# Reading a minibinder interface, edit by edit

An isoleucine sits beside a leucine in a loop of the target, a putative pre-16S rRNA nuclease from Candidatus Paracaedibacteraceae. The first and third helices of a 63-residue minibinder gather around that isoleucine, and the third runs on across neighbouring strand and helix surfaces.

Target sequence: MPLISKEEFFALKLKRKRVLGLDVGNKTVGIAVSDASWLIASPLKLLKRANLTADIKALLSVYKDYNACCCVVGLPMNMNGTEGPQAGVVRSFIGFLLKQEDVPVFLWDERLSTVAVTRTLLEADLSRKRRAEVVDKMAATYILQGSLDLCSTHERQILKD

Starting binder: NEEEEEEELEETFRIIEEDLRRNYRGSPGYKKVMRALRRLKRRGQRKAMIQLYQLFKVLASSQ

Backbone model:
Amino acid sequence: MPLISKEEFFALKLKRKRVLGLDVGNKTVGIAVSDASWLIASPLKLLKRANLTADIKALLSVYKDYNACCCVVGLPMNMNGTEGPQAGVVRSFIGFLLKQEDVPVFLWDERLSTVAVTRTLLEADLSRKRRAEVVDKMAATYILQGSLDLCSTHERQILKD
Amino acid sequence: NEEEEEEELEETFRIIEEDLRRNYRGSPGYKKVMRALRRLKRRGQRKAMIQLYQLFKVLASSQ
Repeated sequence: MPLISKEEFFALKLKRKRVLGLDVGNKTVGIAVSDASWLIASPLKLLKRANLTADIKALLSVYKDYNACCCVVGLPMNMNGTEGPQAGVVRSFIGFLLKQEDVPVFLWDERLSTVAVTRTLLEADLSRKRRAEVVDKMAATYILQGSLDLCSTHERQILKD
Repeated sequence: NEEEEEEELEETFRIIEEDLRRNYRGSPGYKKVMRALRRLKRRGQRKAMIQLYQLFKVLASSQ
């Protein structure tokens, strides 16, 4: 099954491969990549969308070049827990990807990422205007880092048990 | 445990430092960001180190 559960995602860490994080929009796909130990998400590129076939080909090229084992894809959510208006764009992209390749995809709730960045920016002495610009450019990185942090939290809980 | 947390902190810093040294040494703000990262490392603030690194990379790639 190409959409994977949280538990299936955690199990992929044993492969010691990288993870891609994706922020799928109408005009671009933001791509982030992890290290092989799943500690750090790094911004990688902003892919300009052309059409679904070209977009998927470009994504799969990155996936192979970085020896990735799965994609974490952000899913826009309204605050009440329903899917946001951009969720259809995301699901259409994923649907086309999965028709082409059996890539494991883990969906990530995008509501979870903003507060820690604000704190970090204040410590880095950045202006409020600059913070807004950075948040807009870092979406894929935040999505990916959140999923890596979830995996680390799970591992610590297993050790306590 | 404390040893595992310290090892994770050290490895996080090593990955960040190597990437910045190899790829961004000539970039504006490199020395300032490295000083801030070392300060965060001394305070054991691994997540803040990662966030500052991510921020720097986005800013350094923006034109």

Every structure and binding verdict here comes from computation, not from experiment. Each variant edits the running best, which at first is the starting binder.

## 1. p.Gln54Thr

Q: Binder Gln54, in helix 3, hydrogen-bonds to the target's Ala41 backbone and Gln145 and rests against Met138 and Thr141. Is the interaction likely to be reinforced by p.Gln54Thr?

A: No, it is predicted to be badly undermined, and the binder cannot be placed with confidence. Threonine is polar too, but probably too short to bridge the same partners.

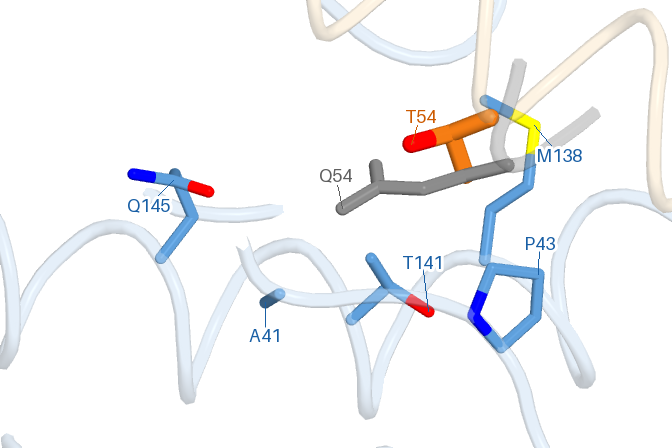
The p.Gln54Thr edit, old side chain gray and new orange, with target residues including Ala41, Thr141 and Gln145 in blue. These views use one predicted model apiece and draw its polar contacts as dashes; some don't hold up in repeat predictions, and the text doesn't count them.

## 2. p.Ile16Phe/p.Gln54Arg

Q: Binder Ile16, in helix 1, leans on target Ile40, while Gln54 links target Ala41 and Gln145. Is the p.Ile16Phe/p.Gln54Arg variant a weaker or stronger partner?

A: Far weaker, the prediction suggests, and no reliable complex emerges. Both replacements are bulkier, and arginine's side chain cannot accept hydrogen bonds as glutamine's can, so either edit could be responsible.

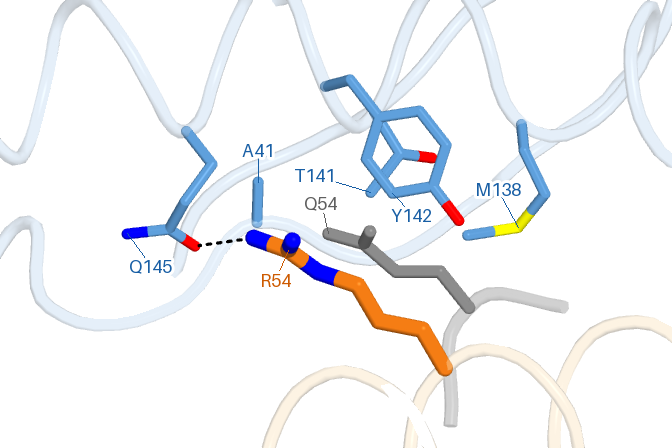
The p.Gln54Arg edit with target Ala41, Met138, Thr141, Tyr142 and Gln145.

## 3. p.Ile50Met

Q: Binder Ile50 meets target Ile40 from helix 3. Is the p.Ile50Met variant going to bind worse?

A: Yes, worse, as modelled. Met50 keeps target Ile40 and reaches Gln145, and binder Glu8 gains a hydrogen bond to target Ser152. However, binder Thr12 and Ile15 lose target Ile40, and Gln54 loses target Met138. The longer side chain may nudge its neighbours out of place.

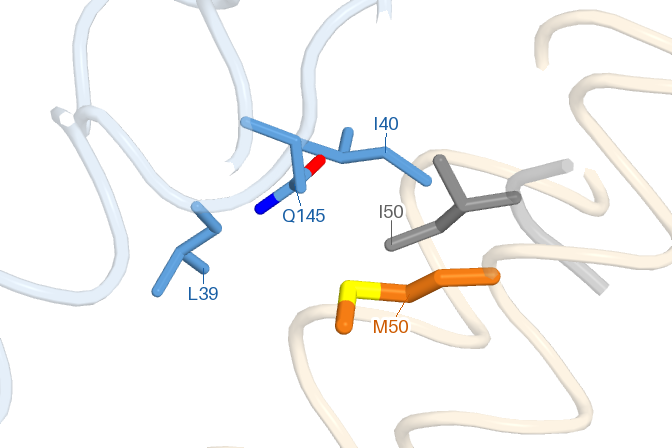
The p.Ile50Met edit with target Leu39, Ile40 and Gln145.

## 4. p.Gln51Arg/p.Ser62Glu

Q: Binder Gln51, in helix 3, touches and hydrogen-bonds to target Thr120; Ser62, in the tail, hydrogen-bonds to target Lys137. If p.Gln51Arg/p.Ser62Glu were built, would it beat the running best?

A: Probably not; they are predicted to be even, so neither edit is kept. Glu62 forms salt bridges with target Arg130 and Lys137, while Arg51 only grazes Thr120. Gain and loss may cancel, or both may matter little.

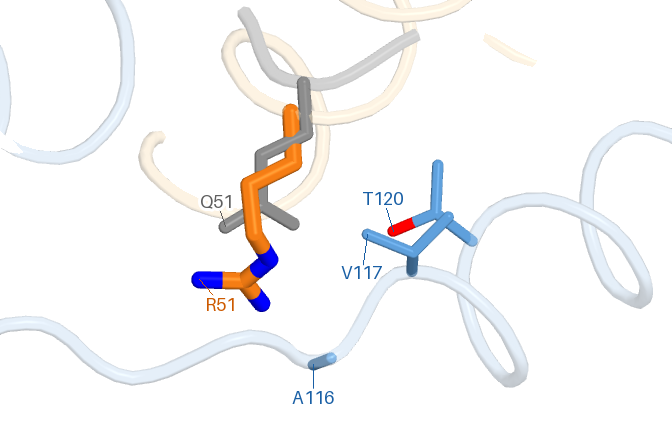
The p.Gln51Arg edit with target Ala116, Val117 and Thr120.

## 5. p.Ile15Phe/p.Val58Leu

Q: Binder Ile15, in helix 1, lies against target Asp35 and Ile40; Val58, in helix 3, nestles among target Pro43, Lys137 and Met138. Is p.Ile15Phe/p.Val58Leu likely to reinforce the interaction?

A: No, it is expected to undermine it, and the binder's placement becomes uncertain. Both edits stay hydrophobic but add volume, suggesting that at least one site has little room to spare.

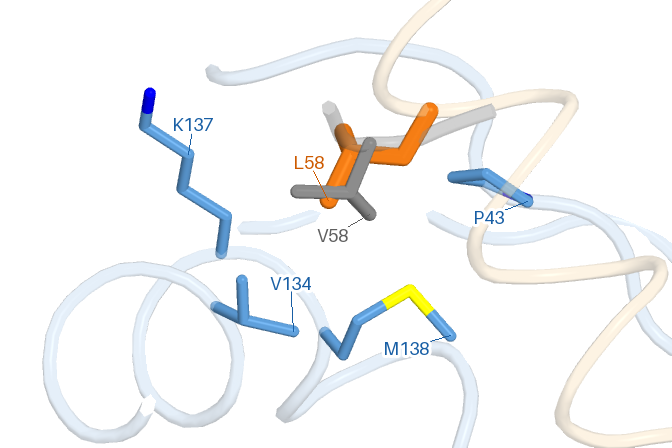
The p.Val58Leu edit with target Pro43, Val134, Lys137 and Met138.

## 6. p.Val58Asp/p.Leu59Tyr

Q: Binder Val58 contacts target Pro43, Lys137 and Met138, and its neighbour Leu59 touches target Arg130. Is the p.Val58Asp/p.Leu59Tyr variant a weaker or stronger partner?

A: Much weaker, it appears from the modelling, with no dependable bound arrangement. Aspartate would probably have to shed water to enter a largely nonpolar site, which is costly, though the tyrosine may also contribute.

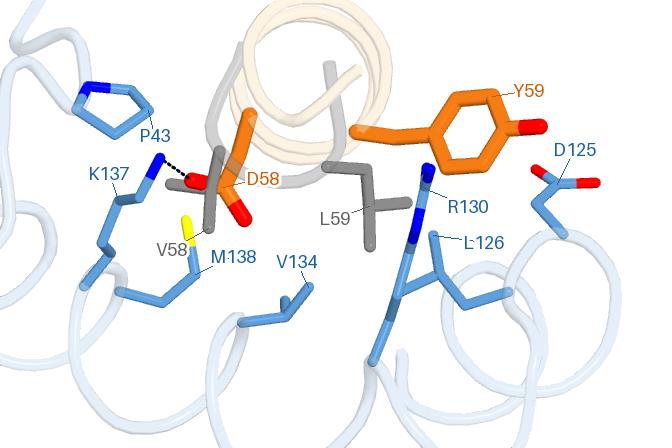
The p.Val58Asp/p.Leu59Tyr edits with target residues including Pro43, Arg130, Lys137 and Met138.

## 7. p.Glu4Phe/p.Ala48Pro

Q: Binder Glu4, early in helix 1, just brushes target Leu159; Ala48, in helix 3, has no lasting target contact. Is the p.Glu4Phe/p.Ala48Pro variant going to bind worse?

A: No, better, by prediction, and it becomes the running best. Phe4 lies against target Arg156 and Leu159, while Pro48 stays off the interface. Binder Glu5 now touches target Arg156, and Glu8 hydrogen-bonds to target Ser152, though it nears the like charge of target Glu155. The ring plausibly extends the interface along this target helix, but its effect cannot be separated from the proline's.

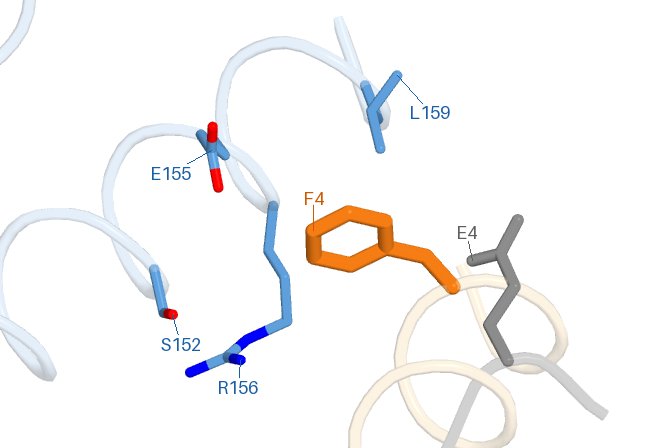
The p.Glu4Phe edit with target Ser152, Glu155, Arg156 and Leu159.

## 8. p.Thr12Ser

Q: Binder Thr12, in helix 1, rests on target Ile40. Assuming the p.Thr12Ser variant were built, would it beat the running best?

A: Most likely, yes, according to the computation, and the edit carries forward. Ser12 only skims target Leu39 and Ile40, while binder Leu55 picks up target Leu122. Removing a methyl group may let the helices settle differently, but the contacts offer no clear explanation.

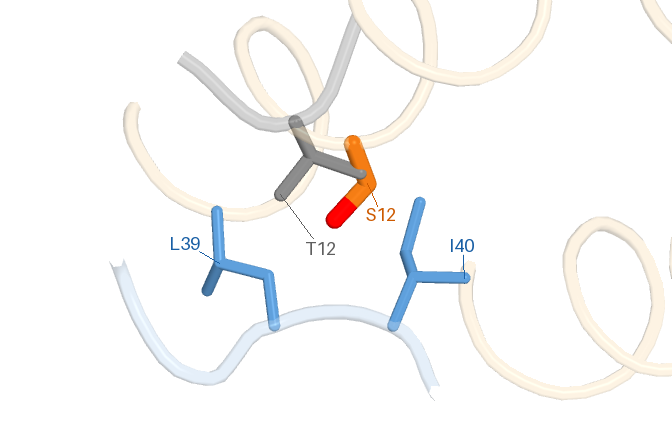
The p.Thr12Ser edit with target Leu39 and Ile40.

## 9. p.Gln54Val

Q: Binder Gln54 still hydrogen-bonds to target Ala41 and Gln145 and touches Met138 and Thr141. Is the interaction likely to be reinforced by p.Gln54Val?

A: No, the modelled interaction is undermined. Val54 touches target Pro43 and Thr141, but its side chain cannot hydrogen-bond. Binder Arg46 gains a salt bridge to target Asp149 and Ile50 reaches target Gln145, while Leu55 loses target Leu122. Together with the threonine result, this suggests that the site wants both reach and polarity.

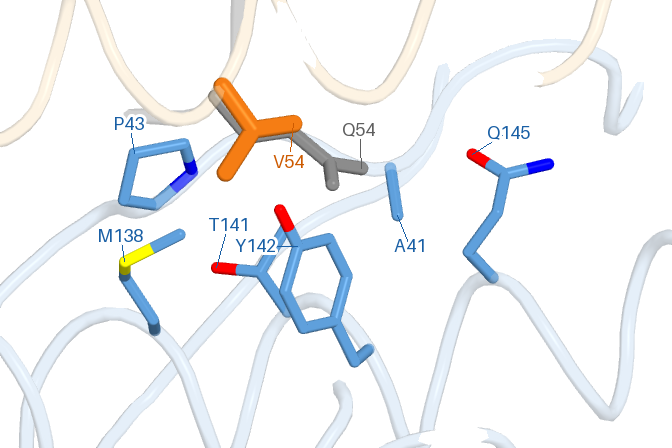
The p.Gln54Val edit with target residues including Ala41, Pro43, Thr141 and Gln145.

## 10. p.Arg46Leu/p.Val58Ile

Q: Binder Arg46, in helix 3, hydrogen-bonds to the target's Leu39 backbone; Val58 sits among target Pro43, Val134, Lys137 and Met138. Is the p.Arg46Leu/p.Val58Ile variant a weaker or stronger partner?

A: Far weaker, as computed. Leu46 has no stable hold on the target, while Ile58 keeps all of valine's neighbours. The lost hydrogen bond, crowding at position 58, or both could explain the drop.

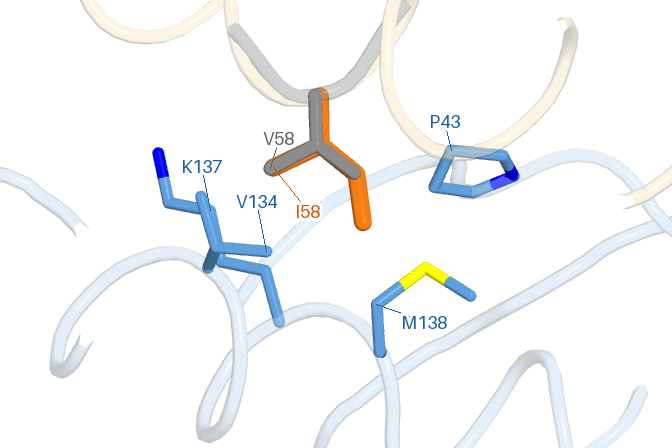
The p.Val58Ile edit with target Pro43, Val134, Lys137 and Met138.

## 11. p.Arg46His/p.Leu55Glu

Q: Binder Arg46 holds the target's Leu39 backbone, and Leu55, further along helix 3, meets target Leu121 and Leu122. Is the p.Arg46His/p.Leu55Glu variant going to bind worse?

A: Yes, it is predicted to. His46 disengages, while Glu55 hydrogen-bonds to target Thr118 and touches Leu122. Binder Lys47 gains a salt bridge to target Asp149 and Leu59 meets target Leu126. Yet binder Glu8 and Tyr53 lose their hydrogen bonds to target Ser152 and Ser42, and Phe4 slips off target Glu155. The new contacts seem not to repay the losses, and neither edit can be singled out.

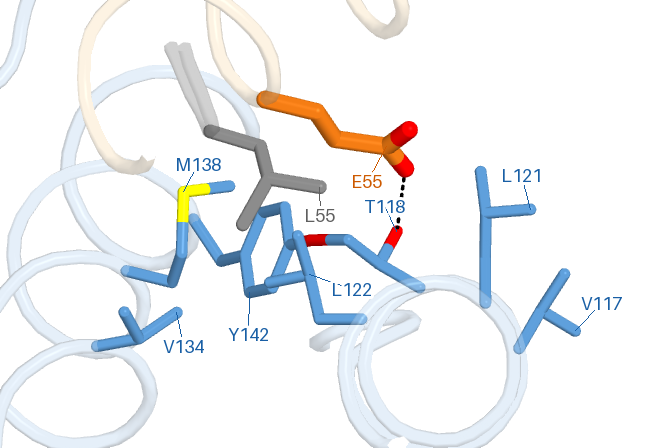
The p.Leu55Glu edit with target residues including Thr118, Leu121 and Leu122.

## 12. p.Glu2Asn/p.Glu8Ile

Q: In helix 1, binder Glu2 makes no regular target contact. Binder Glu8 touches target Leu39, hydrogen-bonds to Ser152 and pairs with Arg156, but lies near the negative Glu155. If built, would p.Glu2Asn/p.Glu8Ile beat the running best?

A: Most likely, yes; predicted binding improves, and both edits are kept. Asn2 stays clear of the target, Ile8 contacts only target Leu39, and binder Leu55 loses target Leu122. Nonpolar packing and less charge repulsion may outweigh the lost polar bonds, although neither edit is tested alone.

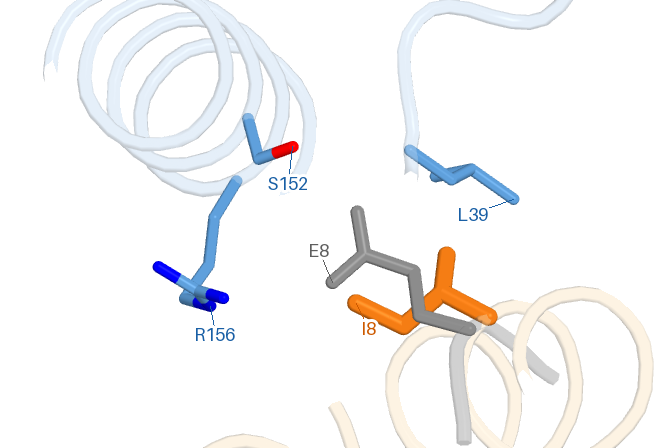
The p.Glu8Ile edit with target Leu39, Ser152 and Arg156.

## 13. p.Ile15Leu/p.Ser61Ala

Q: Binder Ile15 covers target Asp35, Leu39 and Ile40; Ser61, ending helix 3, hydrogen-bonds to target Lys137. Is p.Ile15Leu/p.Ser61Ala likely to reinforce the interaction?

A: No, it is expected to leave it much as it is, and the running best stands. Leu15 keeps the same partners, as suits a side chain of equal size. Ala61 gives up a hydrogen bond that is perhaps too exposed to be worth much.

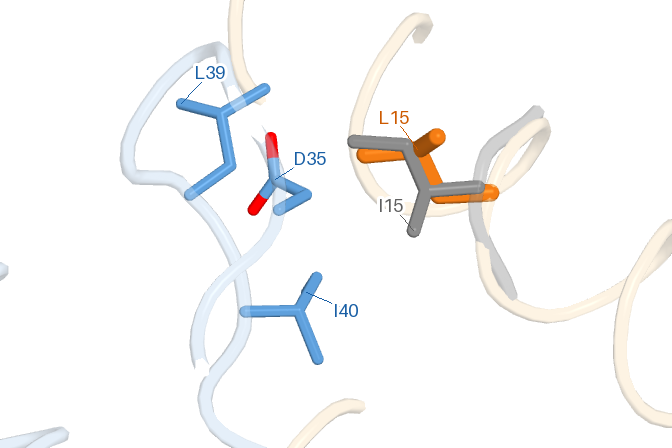
The p.Ile15Leu edit with target Asp35, Leu39 and Ile40.

## 14. p.Ser12Trp/p.Lys47Gln

Q: Binder Ser12 lightly touches target Leu39 and Ile40, and Lys47, in helix 3, hardly reaches target Asp149. Is the p.Ser12Trp/p.Lys47Gln variant a weaker or stronger partner?

A: Much weaker, by prediction, with no trustworthy placement. Tryptophan probably overfills a position where serine outdoes even threonine, though losing the lysine's charge may also count.

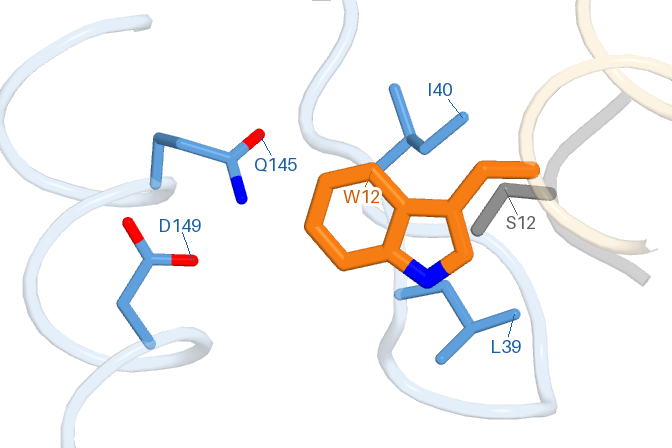
The p.Ser12Trp edit with target Leu39, Ile40, Gln145 and Asp149.

## 15. p.Glu11Lys/p.Gln51Ala

Q: Binder Glu11, in helix 1, lies along target Leu39, and Gln51 by now has no consistent target contact. Is the p.Glu11Lys/p.Gln51Ala variant going to bind worse?

A: No, about equally in the model, and the edits are set aside. Lys11 still touches Leu39, and Ala51 remains uninvolved. Position 11 probably packs through its carbon stem, which glutamate and lysine both supply.

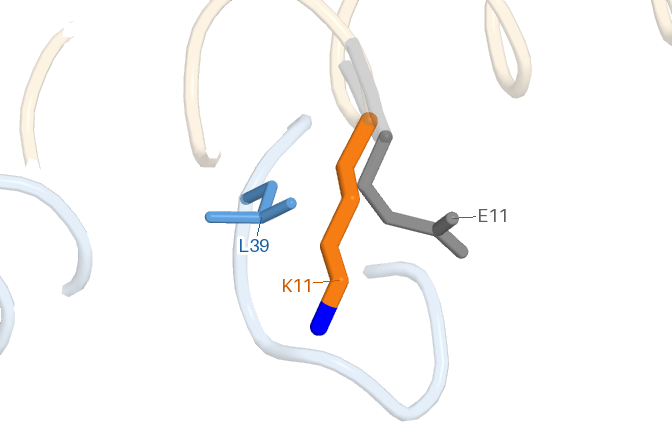
The p.Glu11Lys edit with target Leu39.

## 16. p.Glu11Lys/p.Ser61Ala

Q: Binder Glu11 touches target Leu39, and Ser61 hydrogen-bonds to target Lys137. Assuming p.Glu11Lys/p.Ser61Ala were built, would it beat the running best?

A: Probably not; computed binding is about even, so the running best stays. Lys11 keeps Leu39 and adds a hydrogen bond to target Ser37, while Ala61 lets go of Lys137. Each edit also appears in an earlier neutral variant, suggesting that both are tolerated.

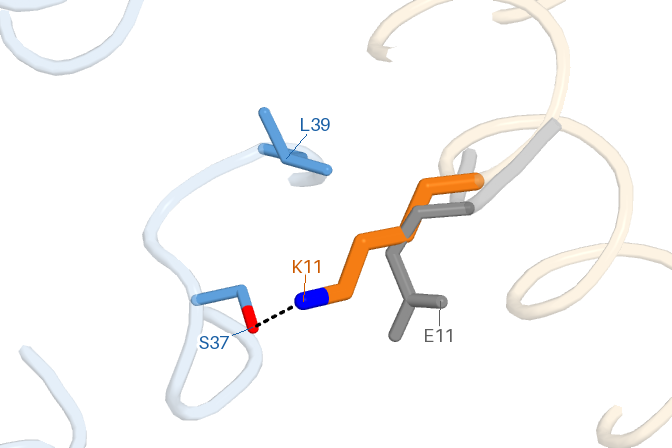
The p.Glu11Lys edit with target Ser37 and Leu39.

## What this target wants

The overall best carries p.Glu2Asn/p.Glu4Phe/p.Glu8Ile/p.Thr12Ser/p.Ala48Pro. It is predicted to bind far better than the start, with a confidently modelled interface.

Final binder: NNEFEEEILEESFRIIEEDLRRNYRGSPGYKKVMRALRRLKRRGQRKPMIQLYQLFKVLASSQ

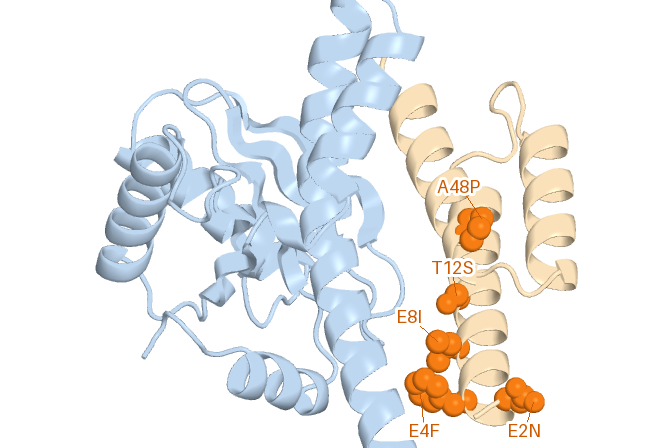
The final complex, target pale blue and binder pale orange, with side chains that differ from the start as orange spheres.

The predictions favor a hydrophobic collar around target Leu39 and Ile40, made of binder Ile8, Ile15, Ile16, Ile50 and Tyr53, with a small residue at position 12. Hydrogen bonds accompany it: binder Gln54 to the target's Ala41 backbone and Gln145, Tyr53 to target Ser42, and Arg46 to the target's Leu39 backbone. Among these, the case for glutamine is firmest, because single edits test it.

On the evidence of paired edits, the predictions also favor keeping Arg46, a compact valine at position 58, and an aromatic ring at position 4 against target Arg156 and Leu159. Binder positions 11, 51, 61 and 62 look more forgiving, and leucine can stand in at 15.

They argue against replacing Gln54 or putting methionine at 50 and, less directly, against bulk at 12, 15, 16 or 58 and negative charge at 55 or 58. A new salt bridge elsewhere is not predicted to make up for disturbing this core.